Side-chain replacements in a minibinder for a bacterial oxidoreductase

The target, from a bacterial NAD(P)-dependent oxidoreductase of the SDR family: NAGIQHVAPIEEFPTEQFERLIRLMLTAPFIAMKHAFPIMKKQQFGRIINMASVNGLIGFHGKAAYNSAKHGVIGLTKVGALVGAADGITVNEL

The starting binder, of 73 residues: SAHEELLEALAYVLIEVPDEDPERFKKIAKKIVKSVFKDLGLPPSPDFDDMVEFIAEKYEAQLRRRRRRRRRR

In silico complex, binder last:
């Protein structure tokens, strides 16, 4: 259980912190998928699971970055499914 | 924490090993985690084994949910 902390309003939220959250929550999954694809292609099977609920790890104060990354991961997963279908790669959402 | 957020994000890219071999999964997961750190320009972490165990725990929880769903009728 984490208490609500004071955070800067949207207009005062540091751009660097937004970029950092996007790197951790969207770029990192992309990189992981990039390196997993050769493995999944070799075995002709792979499953990407998009986990939608991570509220306990991200406070209210990162909502802009969190929601942006969450939607981005969904889009990334859909693109991965489209390009991976010939190699037996499927995509699921939770 | 920022590390937990990263590990949660990495758990989204689960590679389902055909034999459900936990050791093969952990070996692949460790390789991927290291590659993510390298590509992001992050320093190597002494905690890679702990990170792999965290990812494996999330993967096993997903397997348990799938077994429960198949038994629901």
């Amino acid at each position: 259980n984490a208490g609500i902390q004071h955070v800067a309003p949207i207009e005062e939220f540091p751009t660097e912190q937004f970029e950092r959250l996007i790197r951790l929550m969207l770029t990192a999954p992309f990189i992981a998928m990039k390196h997993a694809f050769p493995i999944m292609k070799k075995q002709q099977f792979g499953r990407i699971i998009n986990m939608a609920s991570v509220n306990g790890l991200i406070g209210f104060h990162g909502k802009a970055a969190y929601n942006s990354a969450k939607h981005g991961v969904i889009g990334l997963t859909k693109v991965g499914a489209l390009v991976g279908a010939a190699d037996g790669i499927t995509v699921n959402e939770l | 924490s920022a590390h937990e957020e990263l590990l949660e994000a990495l758990a989204y890219v689960l590679i389902e090993v055909p034999d459900e071999d936990p050791e093969r999964f952990k070996k692949i997961a460790k390789k991927i985690v290291k590659s993510v750190f390298k590509d992001l320009g992050l320093p190597p972490s002494p905690d890679f084994d702990d990170m792999v165990e965290f990812i494996a725990e999330k993967y096993e929880a997903q397997l348990r949910r799938r077994r429960r769903r198949r038994r629901r009728r």

The site combines a helical surface, running roughly from target R23 to Q43, with the strand containing target R47 and I49 and the nearby target V54 and L57. The binder covers it with two helices and a short strand between them. Residues belong to the binder unless marked as the target's. All structures and outcomes here are computed predictions, plausible but untested. Each step modifies the baseline, the best design so far.

The first step is I15L + V36R. I15 rests against target A36 and M40, and V36 against target A28, I31 and A32. Computed binding goes down sharply, and the model cannot place the binder reliably. A long, charged arginine probably suits the nonpolar patch around V36 poorly, though I15L may contribute.

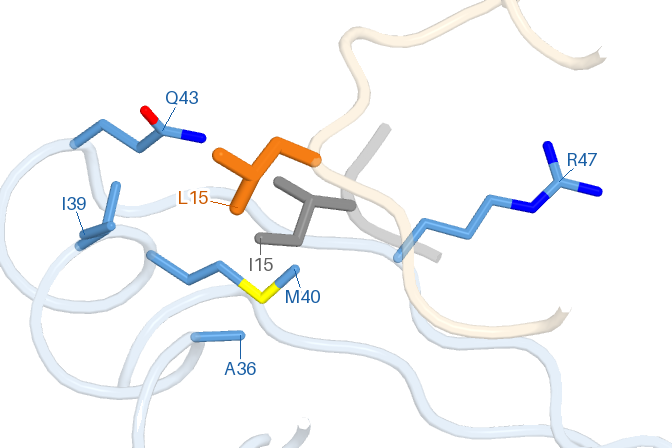
I15L near target A36 and M40, with the old side chain gray, the new one orange and target residues blue. The close-ups each come from a single predicted structure, whose polar contacts are dashed; the text goes by what most predictions agree on, which may be fewer bonds.

Next comes L40A + R66M. L40 touches target I31 and hydrogen-bonds to target R23 through its backbone, while R66 sits near the like charge of target R47. The pair is expected to hurt, and the binder's position becomes uncertain. Losing leucine's nonpolar bulk may outweigh any relief from charge repulsion. The starting design remains the baseline.

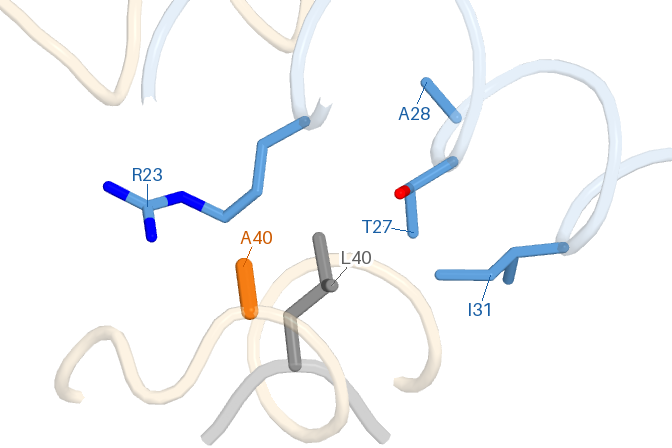
L40A beside target R23, A28 and I31.

In V13Q + P18R, the original valine lies against target P29 and A32, and the proline only grazes target Q43. By the model, this variant is far more likely to bind. Q13 keeps the contact with target P29 and hydrogen-bonds to both its backbone and target N50. R18 lies along target Q43 and F45, with a backbone hydrogen bond to the former. These loop residues, one at each end of the binder's strand, plausibly anchor it by satisfying polar groups that valine and proline could not. Both enter the baseline.

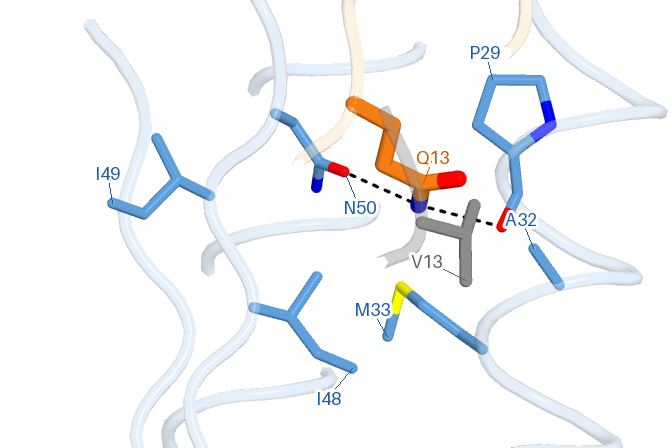
V13Q near target P29 and N50, with the old binder laid onto the new pose.

The following step is L14I + I32V. L14 touches target I49 and pairs with it backbone to backbone; I32 meets target A32, A36 and I39. The variant is much inferior by the score and is dropped. I14 preserves leucine's contacts, but V32 reaches only target A32, and R18 loses its backbone bond to target Q43. Thinner packing in this setting may contribute, though the two replacements cannot be judged separately.

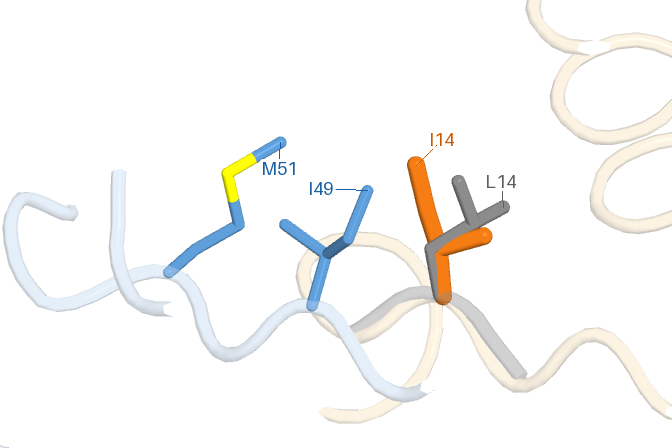
L14I beside target I49 and M51.

Now consider V17F + I28N, where V17 touches target M40 and I28 touches target I39. Computed binding goes up. F17 spreads across target A36, I39 and M40, while N28 retains its neighbor. D19 also gains a hydrogen bond to target Q43, and R18 one to the backbone of target Q44. The broad ring covering a hydrophobic patch is a likely explanation, although the gain belongs to the pair. Both are carried forward.

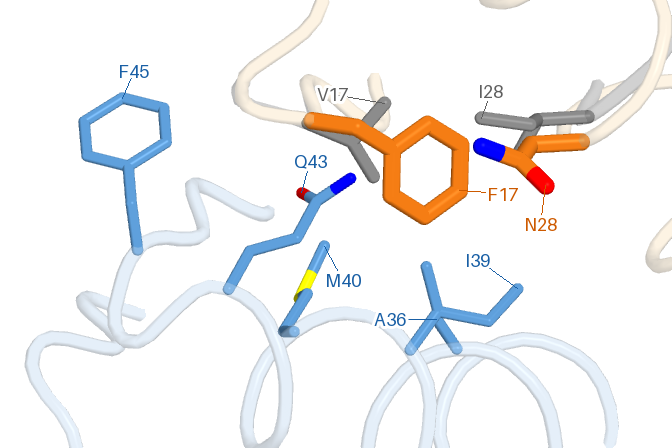
V17F and I28N near target A36, I39 and M40.

Y12F + N28E + S35Y alters the residues facing, respectively, target M51, V54 and L57, target I39, and target H35. The set is expected to hurt considerably and is discarded. Each new side chain keeps the same partners, but D19 loses its bond to target Q43 and A9 parts from target L24. These contacts do little to explain so large a decline.

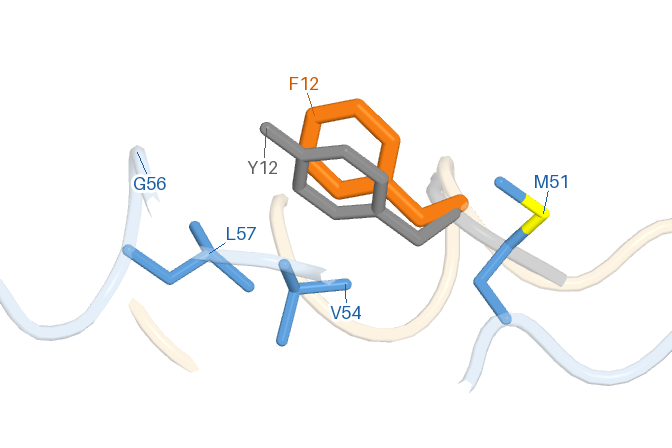
Y12F beside target M51, V54 and L57.

The next step is E5Q + F17D + D19Q. In the baseline, E5 forms a salt bridge with target R20 and touches target L24, F17 covers its hydrophobic patch, and D19 bonds to target Q43. The model finds the variant much less likely to bind. The pose shifts, bringing Q5 to target G56 and L57. D17 merely brushes target Q43, and Q19 has no lasting partner. Giving up a salt bridge, a hydrogen bond and the ring's packing together probably unseats the binder, and none of the three replacements is kept.

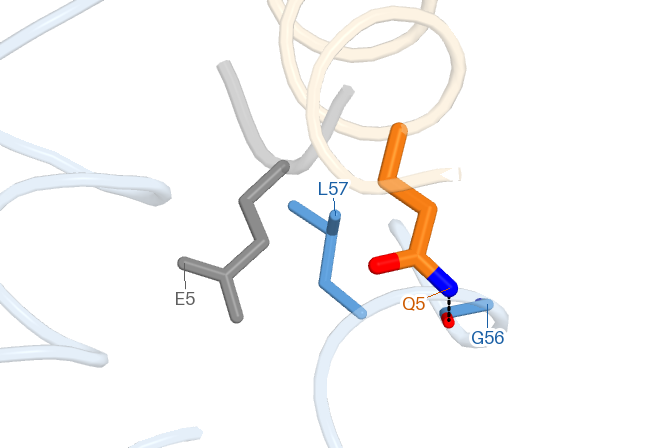
E5Q near target G56 and L57, with the old binder laid onto the new pose.

With Y12Q + I32V + D39E, three separate areas change. Y12 lies on target M51, V54 and L57, and I32 on target A32, H35, A36 and I39. D39 touches target I31, forms a salt bridge with target K34 and hydrogen-bonds to target H35. The result is superior by the score and becomes the baseline. Q12 retains only target M51, V32 gives up target I39, and E39 keeps all of aspartate's interactions. L40 gains contact with target A28 and a backbone bond to target R23, so the helix may sit better. I32V, earlier part of an unfavorable pair, evidently depends on its company; perhaps F17 now compensates by covering target I39.

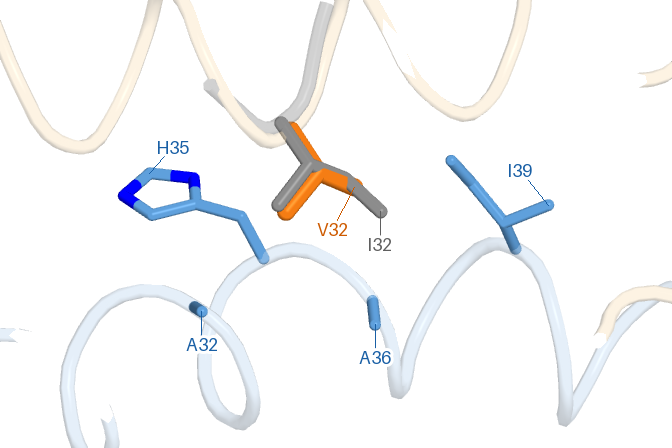
I32V among target A32, H35, A36 and I39.

L14V + N28S shortens the residues that meet target I49 and I39. Computed binding is essentially unchanged, so the baseline stays. Both contacts survive, as does the backbone pairing at position 14. That pairing needs no particular side chain, which may explain why valine serves.

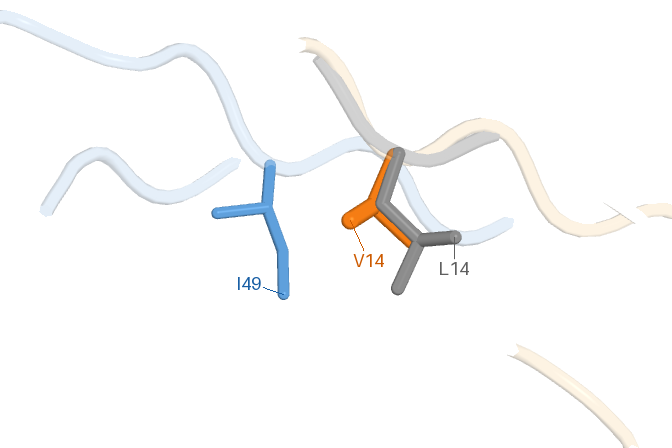
L14V beside target I49.

Next is Q13R + D19E + E39Y. Q13 bonds to target P29 and N50, D19 to target Q43, and E39 to target K34 and H35. Computed binding falls steeply, and the set is dropped. All those polar links vanish, as does the salt bridge from E5 to target R20. R13 still touches target P29, and Y39 lies against target R23, T27 and I31, with a backbone bond to the first. The new contacts apparently cannot repay so many losses.

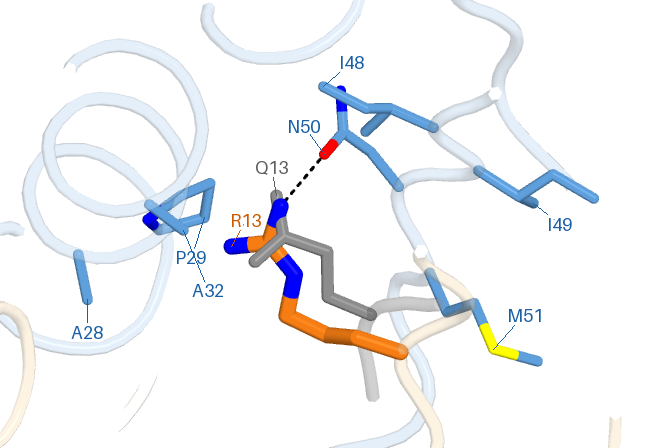
Q13R near target P29, I48 and N50.

In E16D + R64E, E16 starts out against target F45 and R47, pairing with the latter's backbone, while R64 has no persistent partner. By the model, the variant is less likely to bind, and it is set aside. D16 keeps the pairing but no longer reaches target F45, and R18 loses side-chain contact with target Q43. Aspartate may be too short here, though the charge reversal at 64 could also matter.

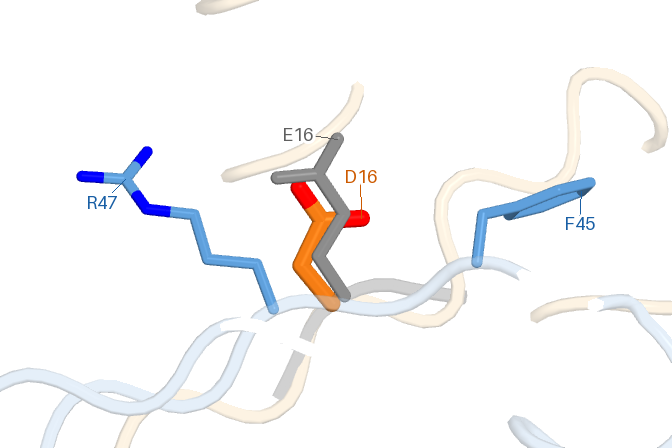
E16D beside target F45 and R47.

Q13L + L40I + R70K changes the glutamine bonded to target P29 and N50, the leucine against target R23, A28 and I31, and an arginine near target R47. It is expected neither to help nor to hurt, and the baseline stands. L13 touches target P29 and N50 without hydrogen bonds, I40 keeps most of leucine's contacts, and K70 makes no lasting approach to the target. Glutamine's bonds thus seem dispensable if a similarly sized side chain fills the space, although reduced repulsion at 70 could mask a cost.

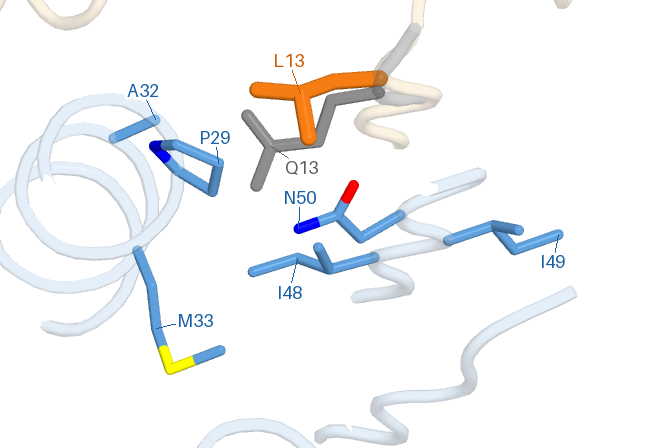
Q13L near target P29 and N50.

The step E5A + F17H + V32F acts on the salt bridge to target R20, the ring over target A36, I39 and M40, and the valine against target A32, H35 and A36. The variant is far inferior by the score, with no dependable placement, and is rejected. Plausibly, alanine forfeits the charge pair, histidine is too polar for the patch, and phenylalanine crowds the space between the helices.

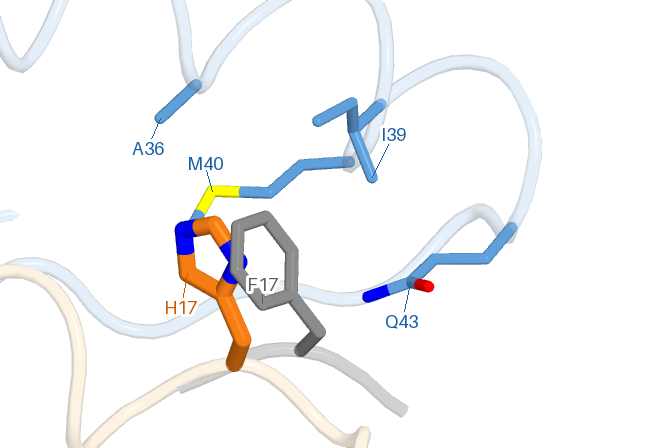
F17H near target A36, I39 and M40.

L14I + R70A revisits the residue paired with target I49 and removes a positive charge near target R47. Computed binding holds about level, and the baseline is unchanged. I14 maintains the pairing and packing, while A70 has no steady partner. Isoleucine therefore seems acceptable at 14, and removing this charge brings no evident benefit.

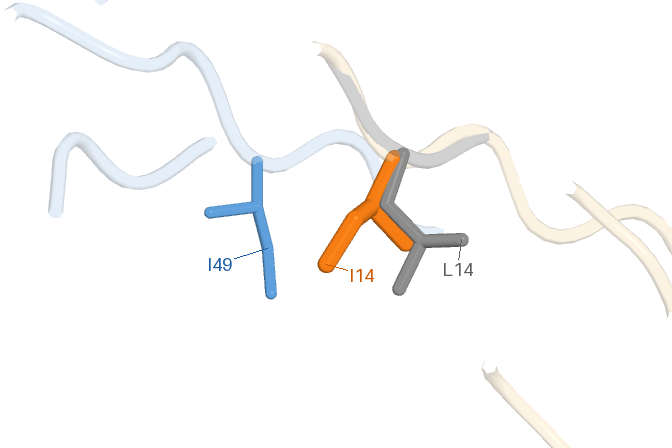
L14I beside target I49.

In A9P + Q13R + E39Q, the original residues meet target L24, target P29 and N50, and target I31, K34 and H35, respectively. The combination is expected to hurt badly and is not kept. The model settles on no reliable arrangement. Proline can disrupt the first helix, arginine may be too large at 13, and glutamine cannot form a salt bridge with target K34; any of these could contribute.

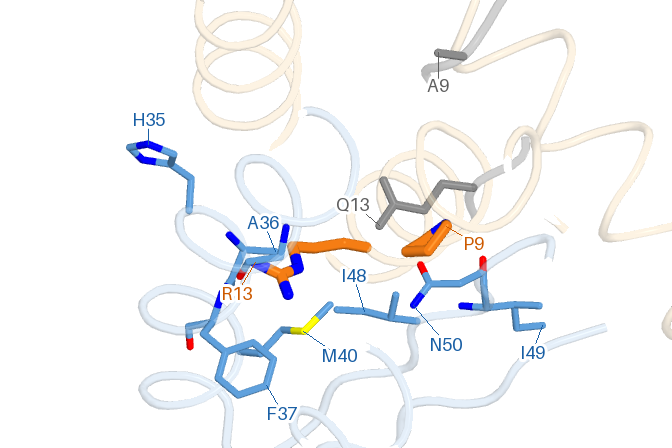
Q13R and A9P with target M33, I48 and N50, the variant laid onto the earlier design's pose.

Next, L14I + K27R + L63M combines the strand position facing target I49 with two residues that lack stable target contacts. The model makes this variant more likely to bind, and all three join the baseline. I14 behaves as leucine did, and neither R27 nor M63 gains a partner. The contacts do not explain the improvement. Since L14I was neutral alongside R70A, an indirect effect of the other two on the binder's fold is possible.

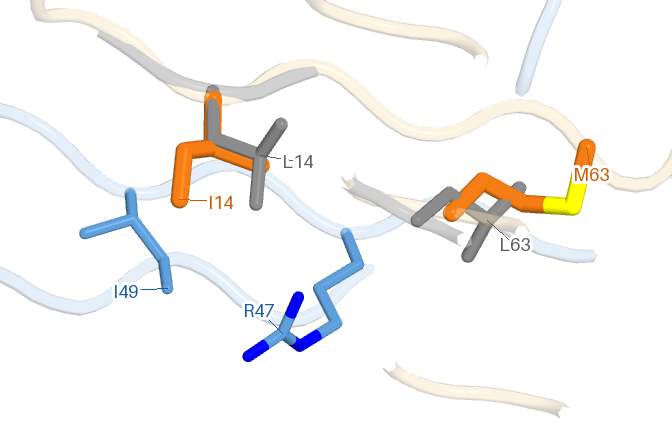
L14I and L63M with target R47 and I49.

E5R + D19L replaces the acidic residues that engage target R20 and Q43. Computed binding goes down, so the baseline holds. R5 still touches target L24, but the salt bridge is gone, and L19 finds no partner. R18 also loses its bond to target Q44. A positive charge near target R20 and a side chain unable to hydrogen-bond at 19 are both plausible liabilities.

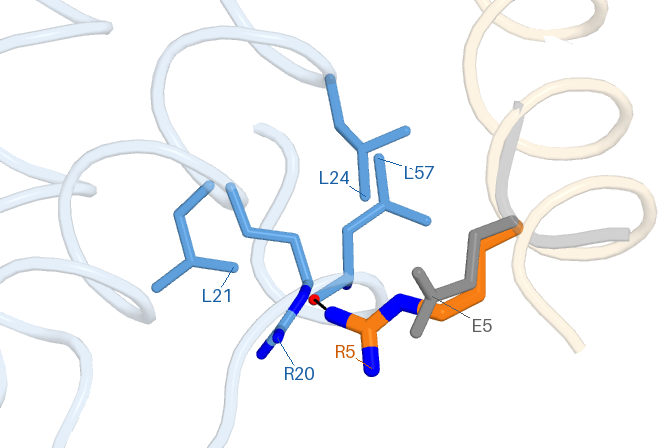
E5R near target R20 and L24.

Q13T + F17M + L40V alters the residues against target P29 and N50, target A36, I39 and M40, and target R23, A28 and I31, respectively. By the score it is greatly inferior, and its placement is uncertain. Threonine and valine are shorter than the residues they replace, and methionine lacks the broad ring, so several parts of the interface may be underfilled at once. The set is discarded.

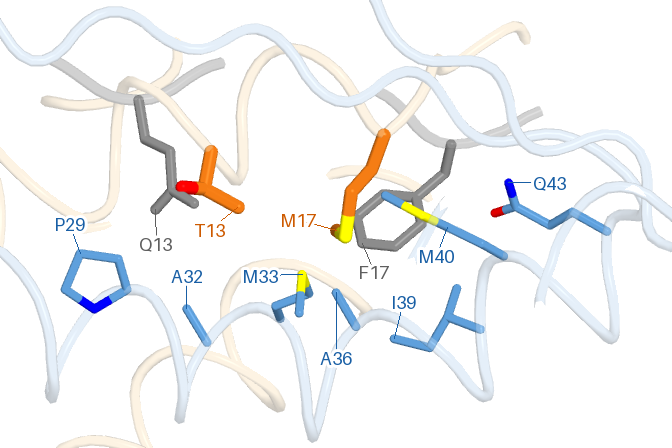
Q13T and F17M near target P29, A36, I39 and M40.

The best design overall carries Y12Q + V13Q + L14I + V17F + P18R + K27R + I28N + I32V + D39E + L63M. By the model, it is far more likely to bind than the start, and its interface is predicted with confidence.

Its sequence is: SAHEELLEALAQQIIEFRDEDPERFKRNAKKVVKSVFKELGLPPSPDFDDMVEFIAEKYEAQMRRRRRRRRRR

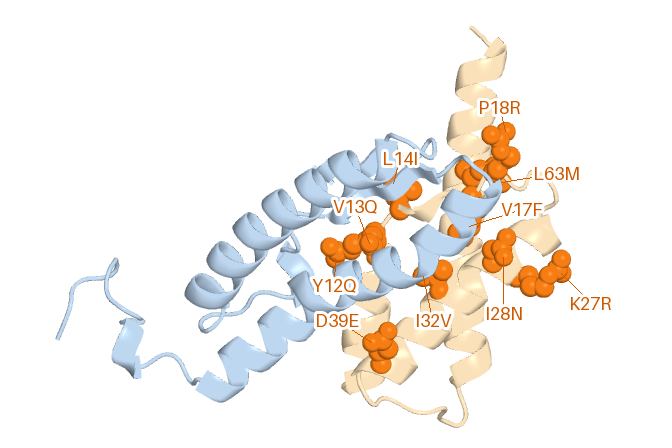
The final complex, with the target pale blue, the binder pale orange and side chains that differ from the start as orange spheres.

The predictions favor a binder whose strand pairs with the target's backbone at R47 and I49, with leucine, isoleucine or valine at position 14 and glutamate at 16. Beside that strand, they favor glutamine or leucine at 13 against target P29 and N50, phenylalanine at 17 over target A36, I39 and M40, and arginine at 18 along target Q43 and F45. The second helix appears to need compact aliphatic residues at 32 and 36, and leucine or isoleucine at 40. Around these, the preferred polar contacts are E5 with target R20, D19 with target Q43, and an acidic residue at 39 with target K34 and H35.

The predictions disfavor sets that put charge or polarity on the hydrophobic patches at 17 and 36, arginine or threonine at 13, proline in the first helix, a bulky ring at 32 or a small residue at 40, as well as those that break the peripheral polar links. Because every replacement was made alongside others, each of these preferences remains an inference.